The target is an MmcQ-like protein from Gammaproteobacteria. Its site for our helical, 79-residue minibinder combines a largely nonpolar patch of strands with the loops around it.

Target sequence: MQRTALIDYLAQLPEADSSFPFGPEAEVFKVSGKMFALVAHYNGEWRITLKGTPVDNIFLCEQFTGIIPGYHMNKQHWITVSLEQDVNASMICDLAKQSYTLVVSKLPKGERTRLQMLE

Starting binder: SEEMEWGLSILMSIIKNPLTFSRLRGLKNEEYIERLERIIKKSSEVIEEYKKKDPEIADELREFKRRLEELLKEARAAQ

A model of the two together, with the target as the first chain:
Amino acid sequence: MQRTALIDYLAQLPEADSSFPFGPEAEVFKVSGKMFALVAHYNGEWRITLKGTPVDNIFLCEQFTGIIPGYHMNKQHWITVSLEQDVNASMICDLAKQSYTLVVSKLPKGERTRLQMLE
Amino acid sequence: SEEMEWGLSILMSIIKNPLTFSRLRGLKNEEYIERLERIIKKSSEVIEEYKKKDPEIADELREFKRRLEELLKEARAAQ
């Protein structure tokens, strides 16, 4: 998947905000101050790190070479997805949306309700 | 904490990217100093969180931080 296409998709999610806190090496995406995606170059390839459920994450890591548990993170809740291996663009976007939705679901009630209405 | 896990993931992306230092040195001196200061500050926060949980990661971050502090001194002296 092209990195720029992924960035464009993430930027279109409701009230998604991005920054480069330490330069172009890592782009951080947040909603209501909570991170839901990290787009970074690591060991020669572009990757996106995302939140998911432990059950889904175990299945994804087993089915795809390009999906591994989050590096130095709670391995049950985080995956890292290669943009350059066996996961297609549609699936990467779906996983990114699921991470966004999961993060929004844990926000305070007022903010969660407002963002969920924007679908 | 989840915030410190994200912080560590970001720092490791910076450390493991072979272009990091060439990109930093490509900045104007004022921007270079500001970037070094931000990375050093985040490294200190993450080191404190992980020093007991994972001393090997904390040691790696300390080495990285020390190297950045040397660069910061050089950059300030060159002004």
């Amino acid at each position: 998947m092209q990195r720029t296409a992924l960035i464009d998709y993430l930027a279109q999610l409701p009230e998604a905000d991005s920054s480069f806190p330490f330069g172009p090496e890592a782009e951080v995406f947040k909603v209501s101050g909570k991170m839901f995606a990290l787009v970074a170059h690591y060991n020669g390839e572009w990757r996106i790190t995302l939140k998911g459920t432990p059950v889904d994450n175990i299945f994804l890591c087993e089915q795809f070479t390009g999906i591994i548990p989050g590096y130095h993170m709670n391995k049950q809740h985080w995956i890292t997805v290669s943009l350059e291996q066996d996961v297609n663009a549609s699936m990467i976007c779906d996983l990114a949306k699921q991470s966004y939705t999961l993060v929004v679901s844990k926000l305070p009630k007022g903010e969660r309700t407002r963002l969920q209405m924007l679908e | 904490s989840e915030e410190m896990e994200w912080g560590l993931s970001i720092l490791m992306s910076i450390i493991k990217n072979p272009l990091t230092f060439s990109r930093l040195r490509g900045l104007k001196n004022e921007e270079y100093i500001e970037r070094l200061e931000r990375i050093i500050k985040k490294s200190s926060e993450v080191i404190e969180e992980y020093k007991k949980k994972d001393p090997e990661i904390a040691d790696e971050l300390r080495e990285f931080k020390r190297r950045l502090e040397e660069l910061l001194k050089e950059a300030r002296a060159a002004q």

All complex structures here are predicted, and every effect on binding is computed from them rather than measured.

At the start, the binder's first helix lies across the site, between one target loop containing Phe22 and another running from Tyr71 to Asn74. The third helix also meets the Phe22 loop, and the fourth reaches target His72. Each round makes one or two swaps in the parent sequence, meaning the best design so far. Swaps always refer to binder residues.

## Round 1: Glu5Lys + Arg38Glu

Glu5Lys + Arg38Glu makes predicted binding weaker. In the parent, Glu5 rests against target Met73 and hydrogen-bonds to the backbone of Asn74, while Arg38 touches target Phe22 and bonds to the backbone of Pro21. The variant cannot be placed reliably on the target. Reversing either charge could disrupt a backbone bond, but we cannot separate the two effects.

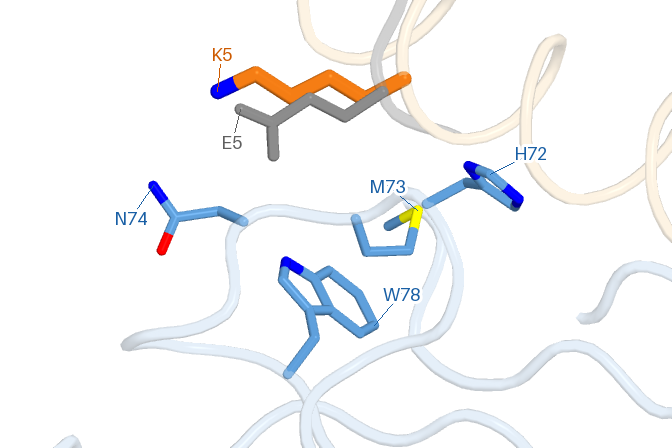
Binder swap Glu5Lys, with the old side chain in gray, the new one in orange, and target His72, Met73, Asn74 and Trp78 in blue. These views use one predicted model apiece and draw its polar contacts as dashes; the discussion ignores those that don't recur across predictions.

## Round 2: Leu8Asn

The sequence containing Leu8Asn is predicted to bind more loosely. Leu8, on the first helix, normally lies against target His72. With asparagine there, the binder's position becomes uncertain, perhaps because a polar amide covers the histidine ring less well than a hydrocarbon does.

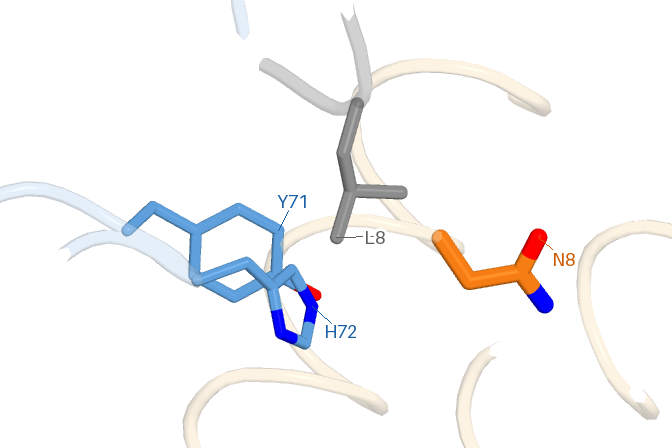
Leu8Asn, overlaid on the parent's pose, beside target Tyr71 and His72.

## Round 3: Leu8Gly

If we introduce Leu8Gly, we see looser binding in the model, again without a dependable structure. Glycine offers target His72 no side chain and tends to destabilize helices. Together with the asparagine result, this suggests that leucine supplies nonpolar contact, helix stability or both.

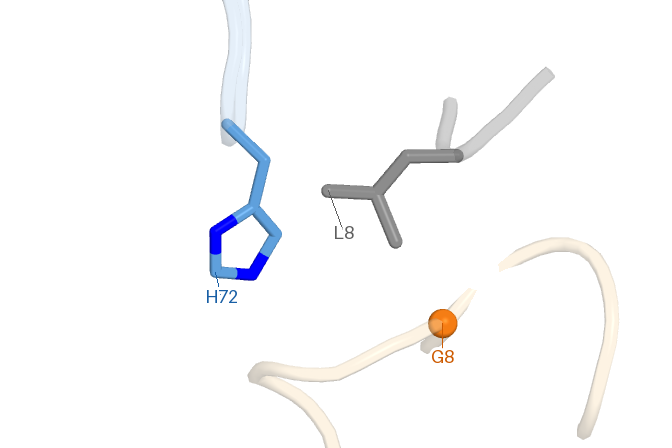
Leu8Gly, superimposed on the parent's pose, next to target His72.

## Round 4: Trp6Leu + Lys42Trp

After Trp6Leu + Lys42Trp, modelled binding moves downward from the parent's. Trp6 reaches from the first helix into a broad target patch including Met35, Leu38, Met73 and Trp78, and Lys42, on the third helix, meets target Phe22. No convincing complex emerges for the variant. Leucine may underfill the patch, or the new tryptophan may crowd Phe22.

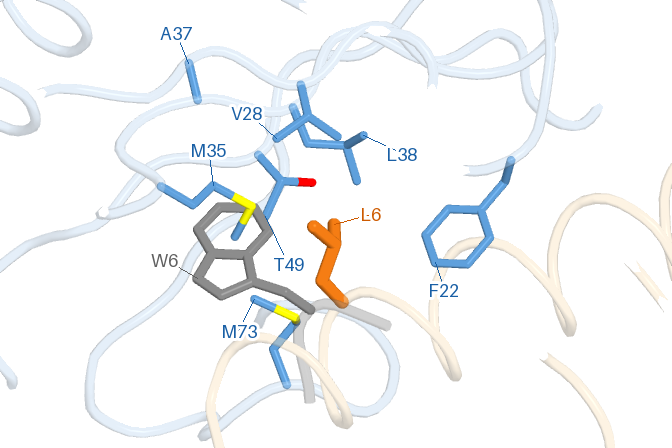
Trp6Leu among target residues including Val28, Met35, Leu38 and Met73.

## Round 5: Arg35Tyr + Ile57Met

Here Arg35Tyr + Ile57Met lowers predicted binding. Arg35, on the third helix, lies against target Phe22 and hydrogen-bonds to its backbone, while Ile57, on the fourth, touches target His72. Tyrosine may be unable to reproduce the arginine's bond, but the variant's structure is too uncertain to say, and either swap could be responsible.

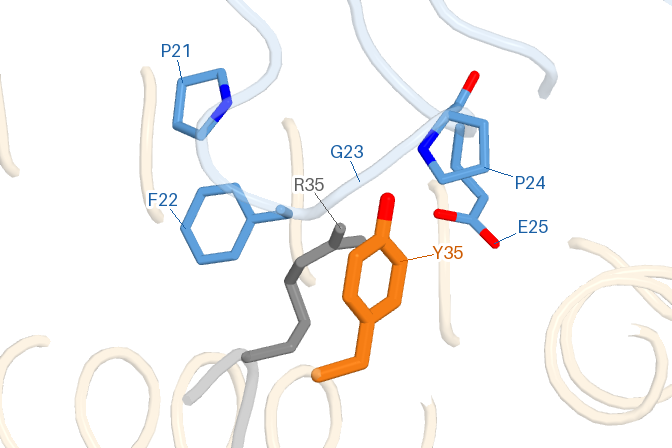
Arg35Tyr beside the target stretch from Pro21 to Glu25.

## Round 6: Glu5Phe + Ile14Tyr

Glu5Phe + Ile14Tyr makes computed binding weaker and leaves the binder without a clear placement. Both positions are on the first helix. A phenylalanine side chain cannot keep Glu5's hydrogen bond to target Asn74, and tyrosine adds bulk where Ile14 meets target Phe22. Either change could plausibly spoil the fit.

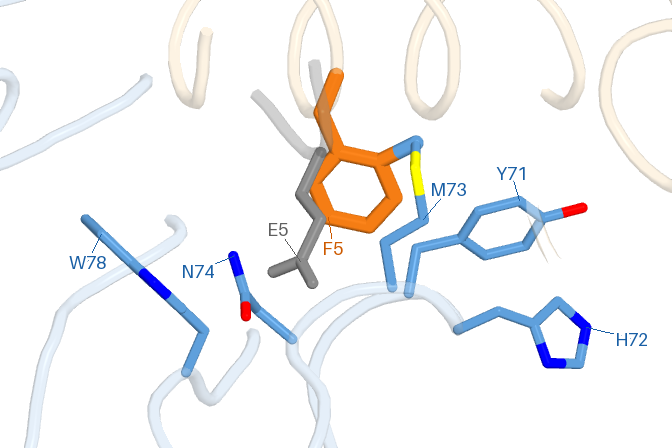
Glu5Phe with target Tyr71, His72, Met73, Asn74 and Trp78.

## Round 7: Glu2Asp + Ser9Tyr

The sequence containing Glu2Asp + Ser9Tyr is expected to hold the target more loosely. On the parent's first helix, Glu2 forms a salt bridge with target Lys51, and little Ser9 sits against target Met73. A tyrosine ring might not fit that space, though we have no trustworthy structure to check, and the shorter acid may also contribute.

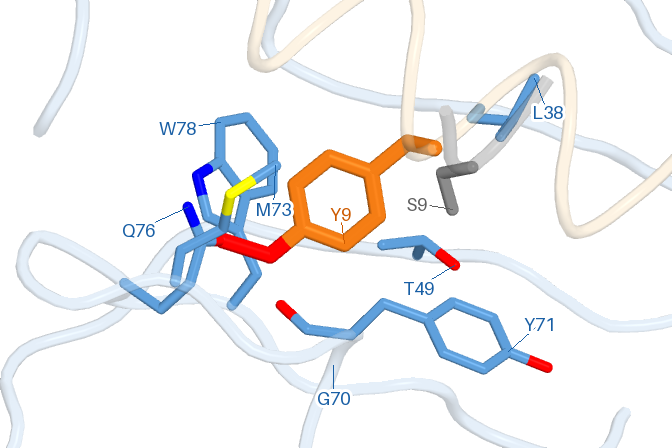
Ser9Tyr amid target residues including Leu38, Tyr71, Met73 and Trp78.

## Round 8: Ile39Val

If we introduce Ile39Val, the prediction is looser binding. Ile39 is one of the third-helix side chains surrounding target Phe22. Valine is just one carbon smaller, yet the model no longer settles on a reliable arrangement. The contact may depend on isoleucine's full reach.

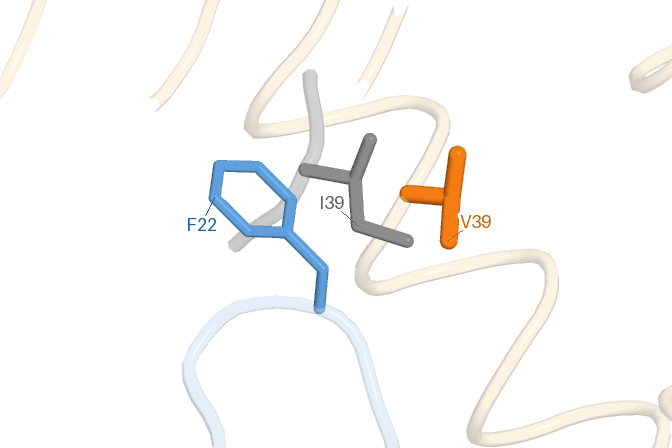
Ile39Val next to target Phe22.

## Round 9: Glu2Asp

With Glu2Asp alone, modelled binding moves downward and the binder's placement is again doubtful. Aspartate keeps the charge but is shorter, which may compromise Glu2's contacts with target Lys51 and Trp78. Since this swap is unfavorable by itself, round 7 cannot be blamed specifically on Ser9Tyr. The starting binder is still the parent sequence.

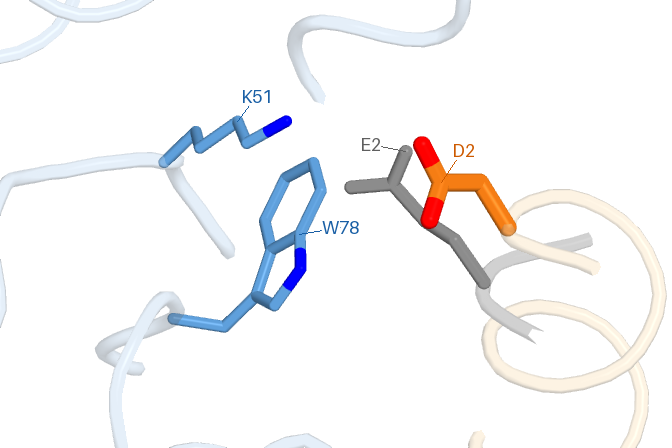
Glu2Asp with target Lys51 and Trp78.

## Round 10: Gly7Lys

Here Gly7Lys raises predicted binding, and the variant becomes the parent sequence. Gly7 has no consistent contact with the target, whereas lysine reaches from the first helix to target Phe22. Its long hydrocarbon stem suits an aromatic neighbor, and it probably steadies the helix too.

Nearby contacts also shift. Binder Trp6 gains target Pro21 and Val28 while leaving Phe36, Ala37 and Trp78, and binder Ser9 gains a hydrogen bond to the backbone of target Tyr71.

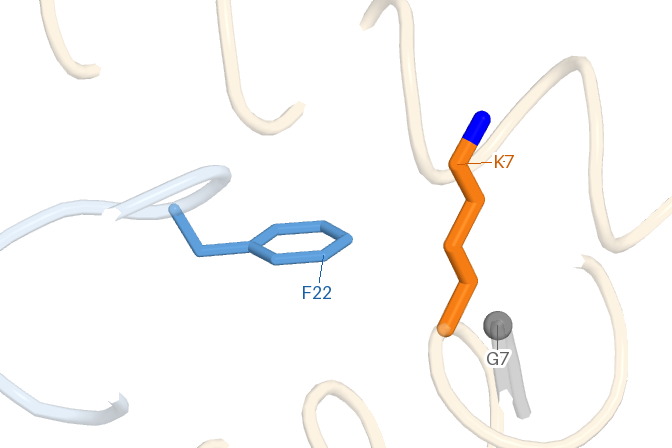
Gly7Lys beside target Phe22.

## Round 11: Lys42Gly

Lys42Gly makes predicted binding much stronger, and it joins the parent sequence. Lys42 lies against target Phe22, which glycine only grazes, but binder Ile10 now reaches target Pro21. One reading is that removing a long side chain relieves crowding around Phe22, where binder Lys7 now also sits, and lets the loop settle against the first helix.

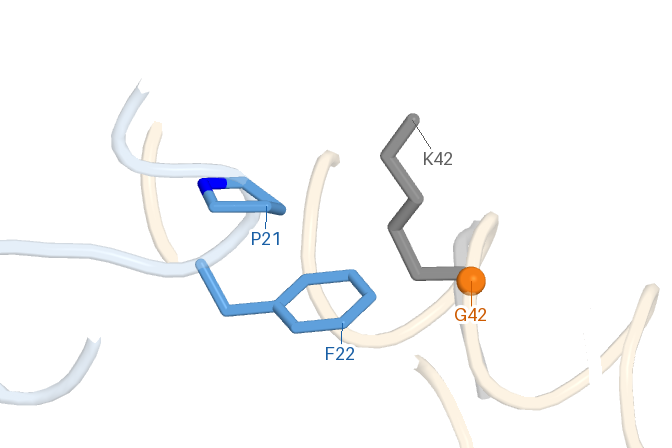
Lys42Gly with target Pro21 and Phe22.

## Round 12: Ser1Gln + Arg23Ser

The sequence containing Ser1Gln + Arg23Ser binds more loosely in the model. Position 1 makes no lasting target contact with either side chain. On the second helix, Arg23 only skims target Glu25 and His41, while its serine replacement hydrogen-bonds to Glu25. The contacts do not explain the decline, and both swaps are dropped.

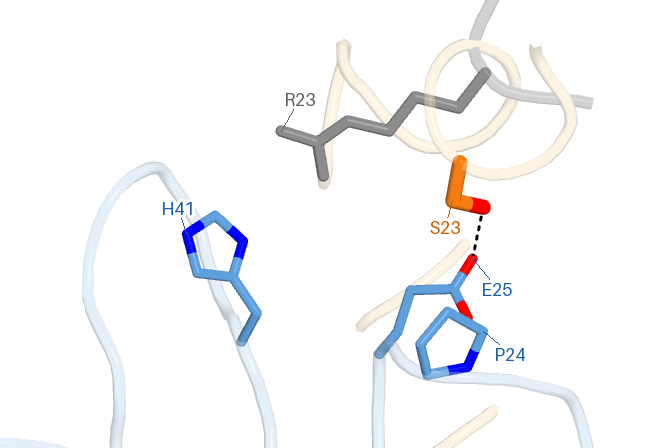
Arg23Ser near target Pro24, Glu25 and His41.

## Round 13: Pro18Leu

If we introduce Pro18Leu, we see far looser predicted binding. Neither residue steadily touches the target from this loop after the first helix, but contacts change all along that helix. At one end, binder Ser13, Ile14 and Asn17 pick up target Tyr42, Glu25 and His41, respectively. Toward the other, binder Glu5 loses target Met73 and its bond to Asn74, and binder Ile10 loses target Pro21. Proline's rigidity may help hold the helix in position, and the parent keeps it.

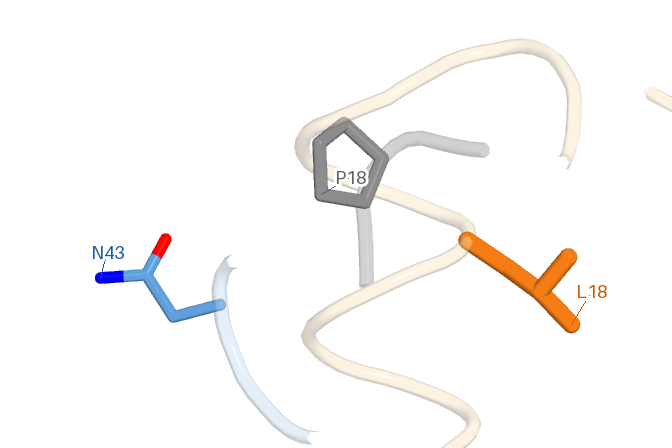
Pro18Leu with target Asn43.

## Round 14: Glu2Ser

Per the model, binding after Glu2Ser moves neither clearly up nor down, so the parent retains Glu2. Serine gives up the salt bridge to target Lys51 and finds no regular partner. The bridge therefore looks dispensable in this parent. Aspartate's earlier penalty may reflect something particular to that residue, or a less tolerant starting design.

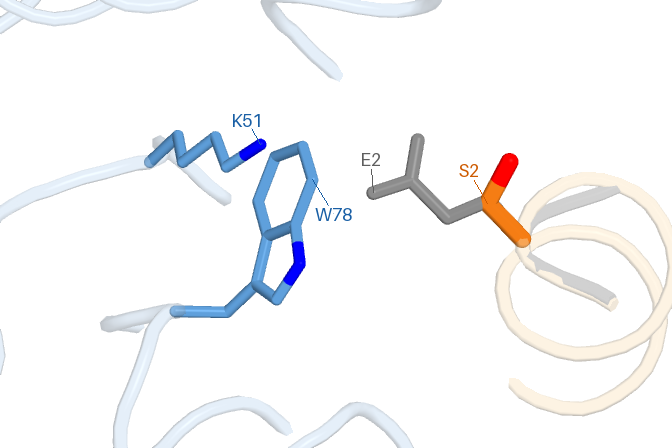
Glu2Ser beside target Lys51 and Trp78.

## Round 15: Ser13Ile + Ile14Leu

Here Ser13Ile + Ile14Leu raises computed binding, and both swaps enter the parent sequence. Near the end of the first helix, Ser13 only brushes target Tyr42 and Tyr71, whereas isoleucine nestles against both. Position 14 meanwhile trades target Phe22 for Glu25. Covering the aromatic rings with a nonpolar side chain is an appealing explanation, but neither swap is tested alone.

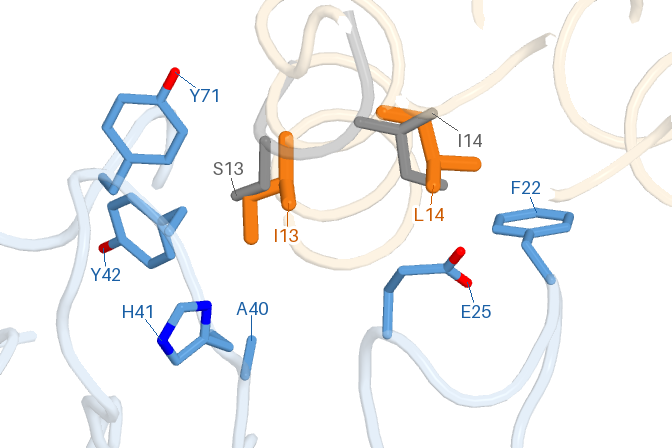
Ser13Ile + Ile14Leu with target residues including Phe22, Glu25, Tyr42 and Tyr71.

## Round 16: Ile57Leu

Ile57Leu makes essentially no difference to predicted binding, and Ile57 stays. In this parent, the fourth-helix position has only a glancing contact with target His72, whichever isomer occupies it. Binder Arg38 loses its packing against target Pro21, at no evident cost.

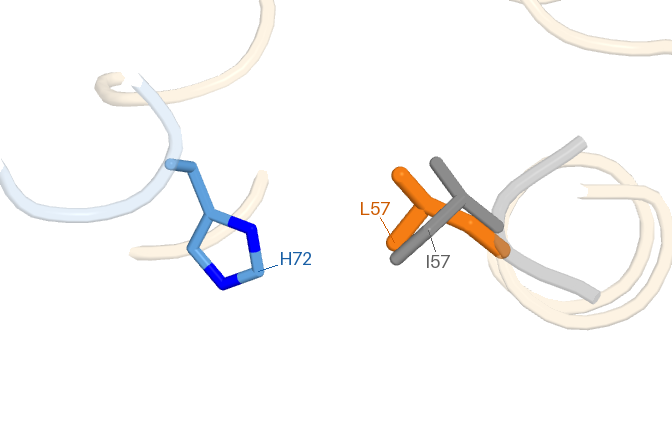
Ile57Leu near target His72.

## Round 17: Glu5Met + Ile39Val

The sequence containing Glu5Met + Ile39Val is predicted to bind less tightly. Methionine keeps contact with target Met73 and Asn74 and adds Trp78, but lacks the hydrogen bond to Asn74's backbone. Valine still touches target Phe22, while binder Ile10 loses target Pro21. The missing bond may matter, although Ile39Val was already unfavorable alone in round 8.

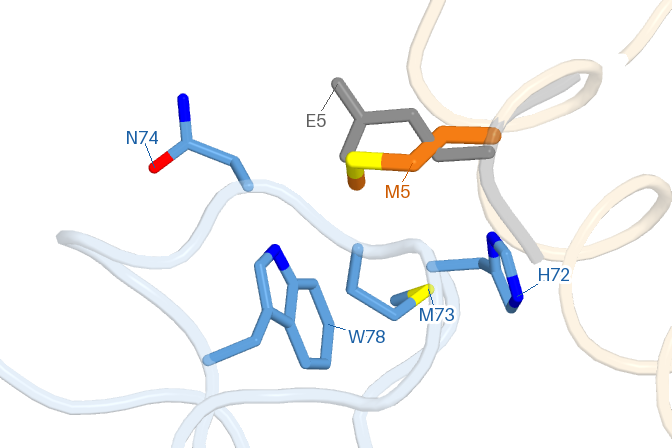
Glu5Met with target His72, Met73, Asn74 and Trp78.

## Round 18: Glu5Tyr

If we introduce Glu5Tyr, the model gives looser binding, so the parent stands. Tyrosine lies against target Met73 and Asn74 as glutamate does, but makes no hydrogen bond to the Asn74 backbone. This swap isolates position 5 and suggests that packing alone cannot replace that polar link, which fits the paired trials of lysine, phenylalanine and methionine.

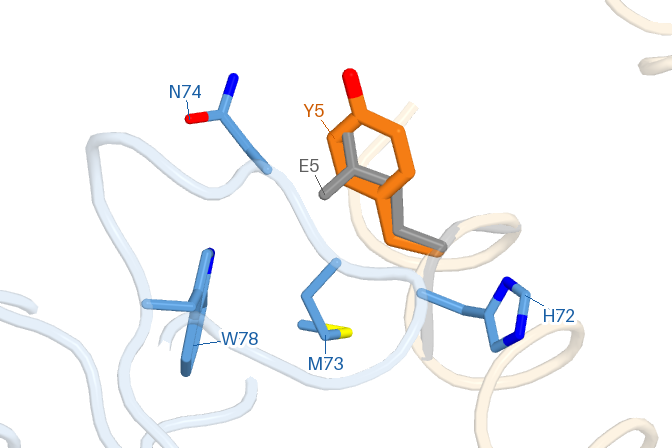
Glu5Tyr beside target His72, Met73, Asn74 and Trp78.

## What this target wants

The best design carries Gly7Lys + Ser13Ile + Ile14Leu + Lys42Gly. It has a confidently modelled interface and far better predicted binding than the start.

Final sequence: SEEMEWKLSILMILIKNPLTFSRLRGLKNEEYIERLERIIKGSSEVIEEYKKKDPEIADELREFKRRLEELLKEARAAQ

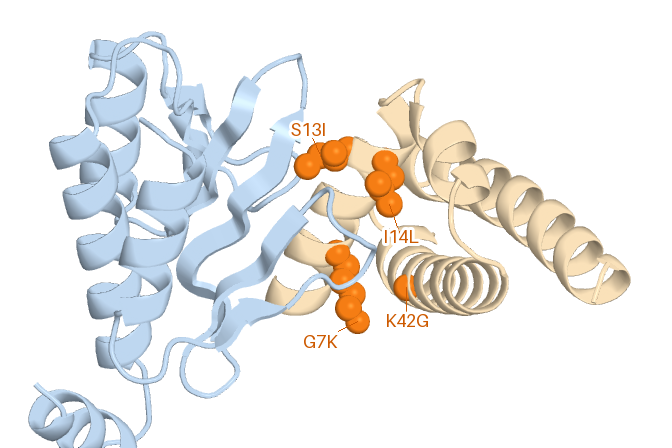
The whole final complex, with the target in pale blue, the binder in pale orange and side chains that differ from the start as orange spheres.

The predictions favor a first helix with a mostly nonpolar face toward the site. Binder Trp6 and Ile10 cover the strands around target Val28, Met35 and Leu38, while binder Leu8, Met12 and Ile13 between them meet the rings of target His72, Tyr71 and Tyr42. Ile13 is favored together with Leu14.

Around target Phe22, they favor a close but apparently uncrowded fit: a long side chain such as lysine at binder position 7, nonpolar Ile10, Leu11 and Ile39, and tiny glycine at 42. Polar side chains tie into the target's loop backbones, with binder Glu5 bonding to Asn74, Ser9 to Tyr71, and Arg38 to Phe20 and Pro21. Of these, Glu5 has the most direct support.

Binder positions 2 and 57 tolerate serine and leucine, respectively, in the later parents, although aspartate at 2 is disfavored in the starting design. The predictions argue against trading Glu5's hydrogen bond for bulk, putting asparagine or glycine at 8, shortening Ile39, and replacing Pro18 with leucine, even though that proline makes no steady contact with the target.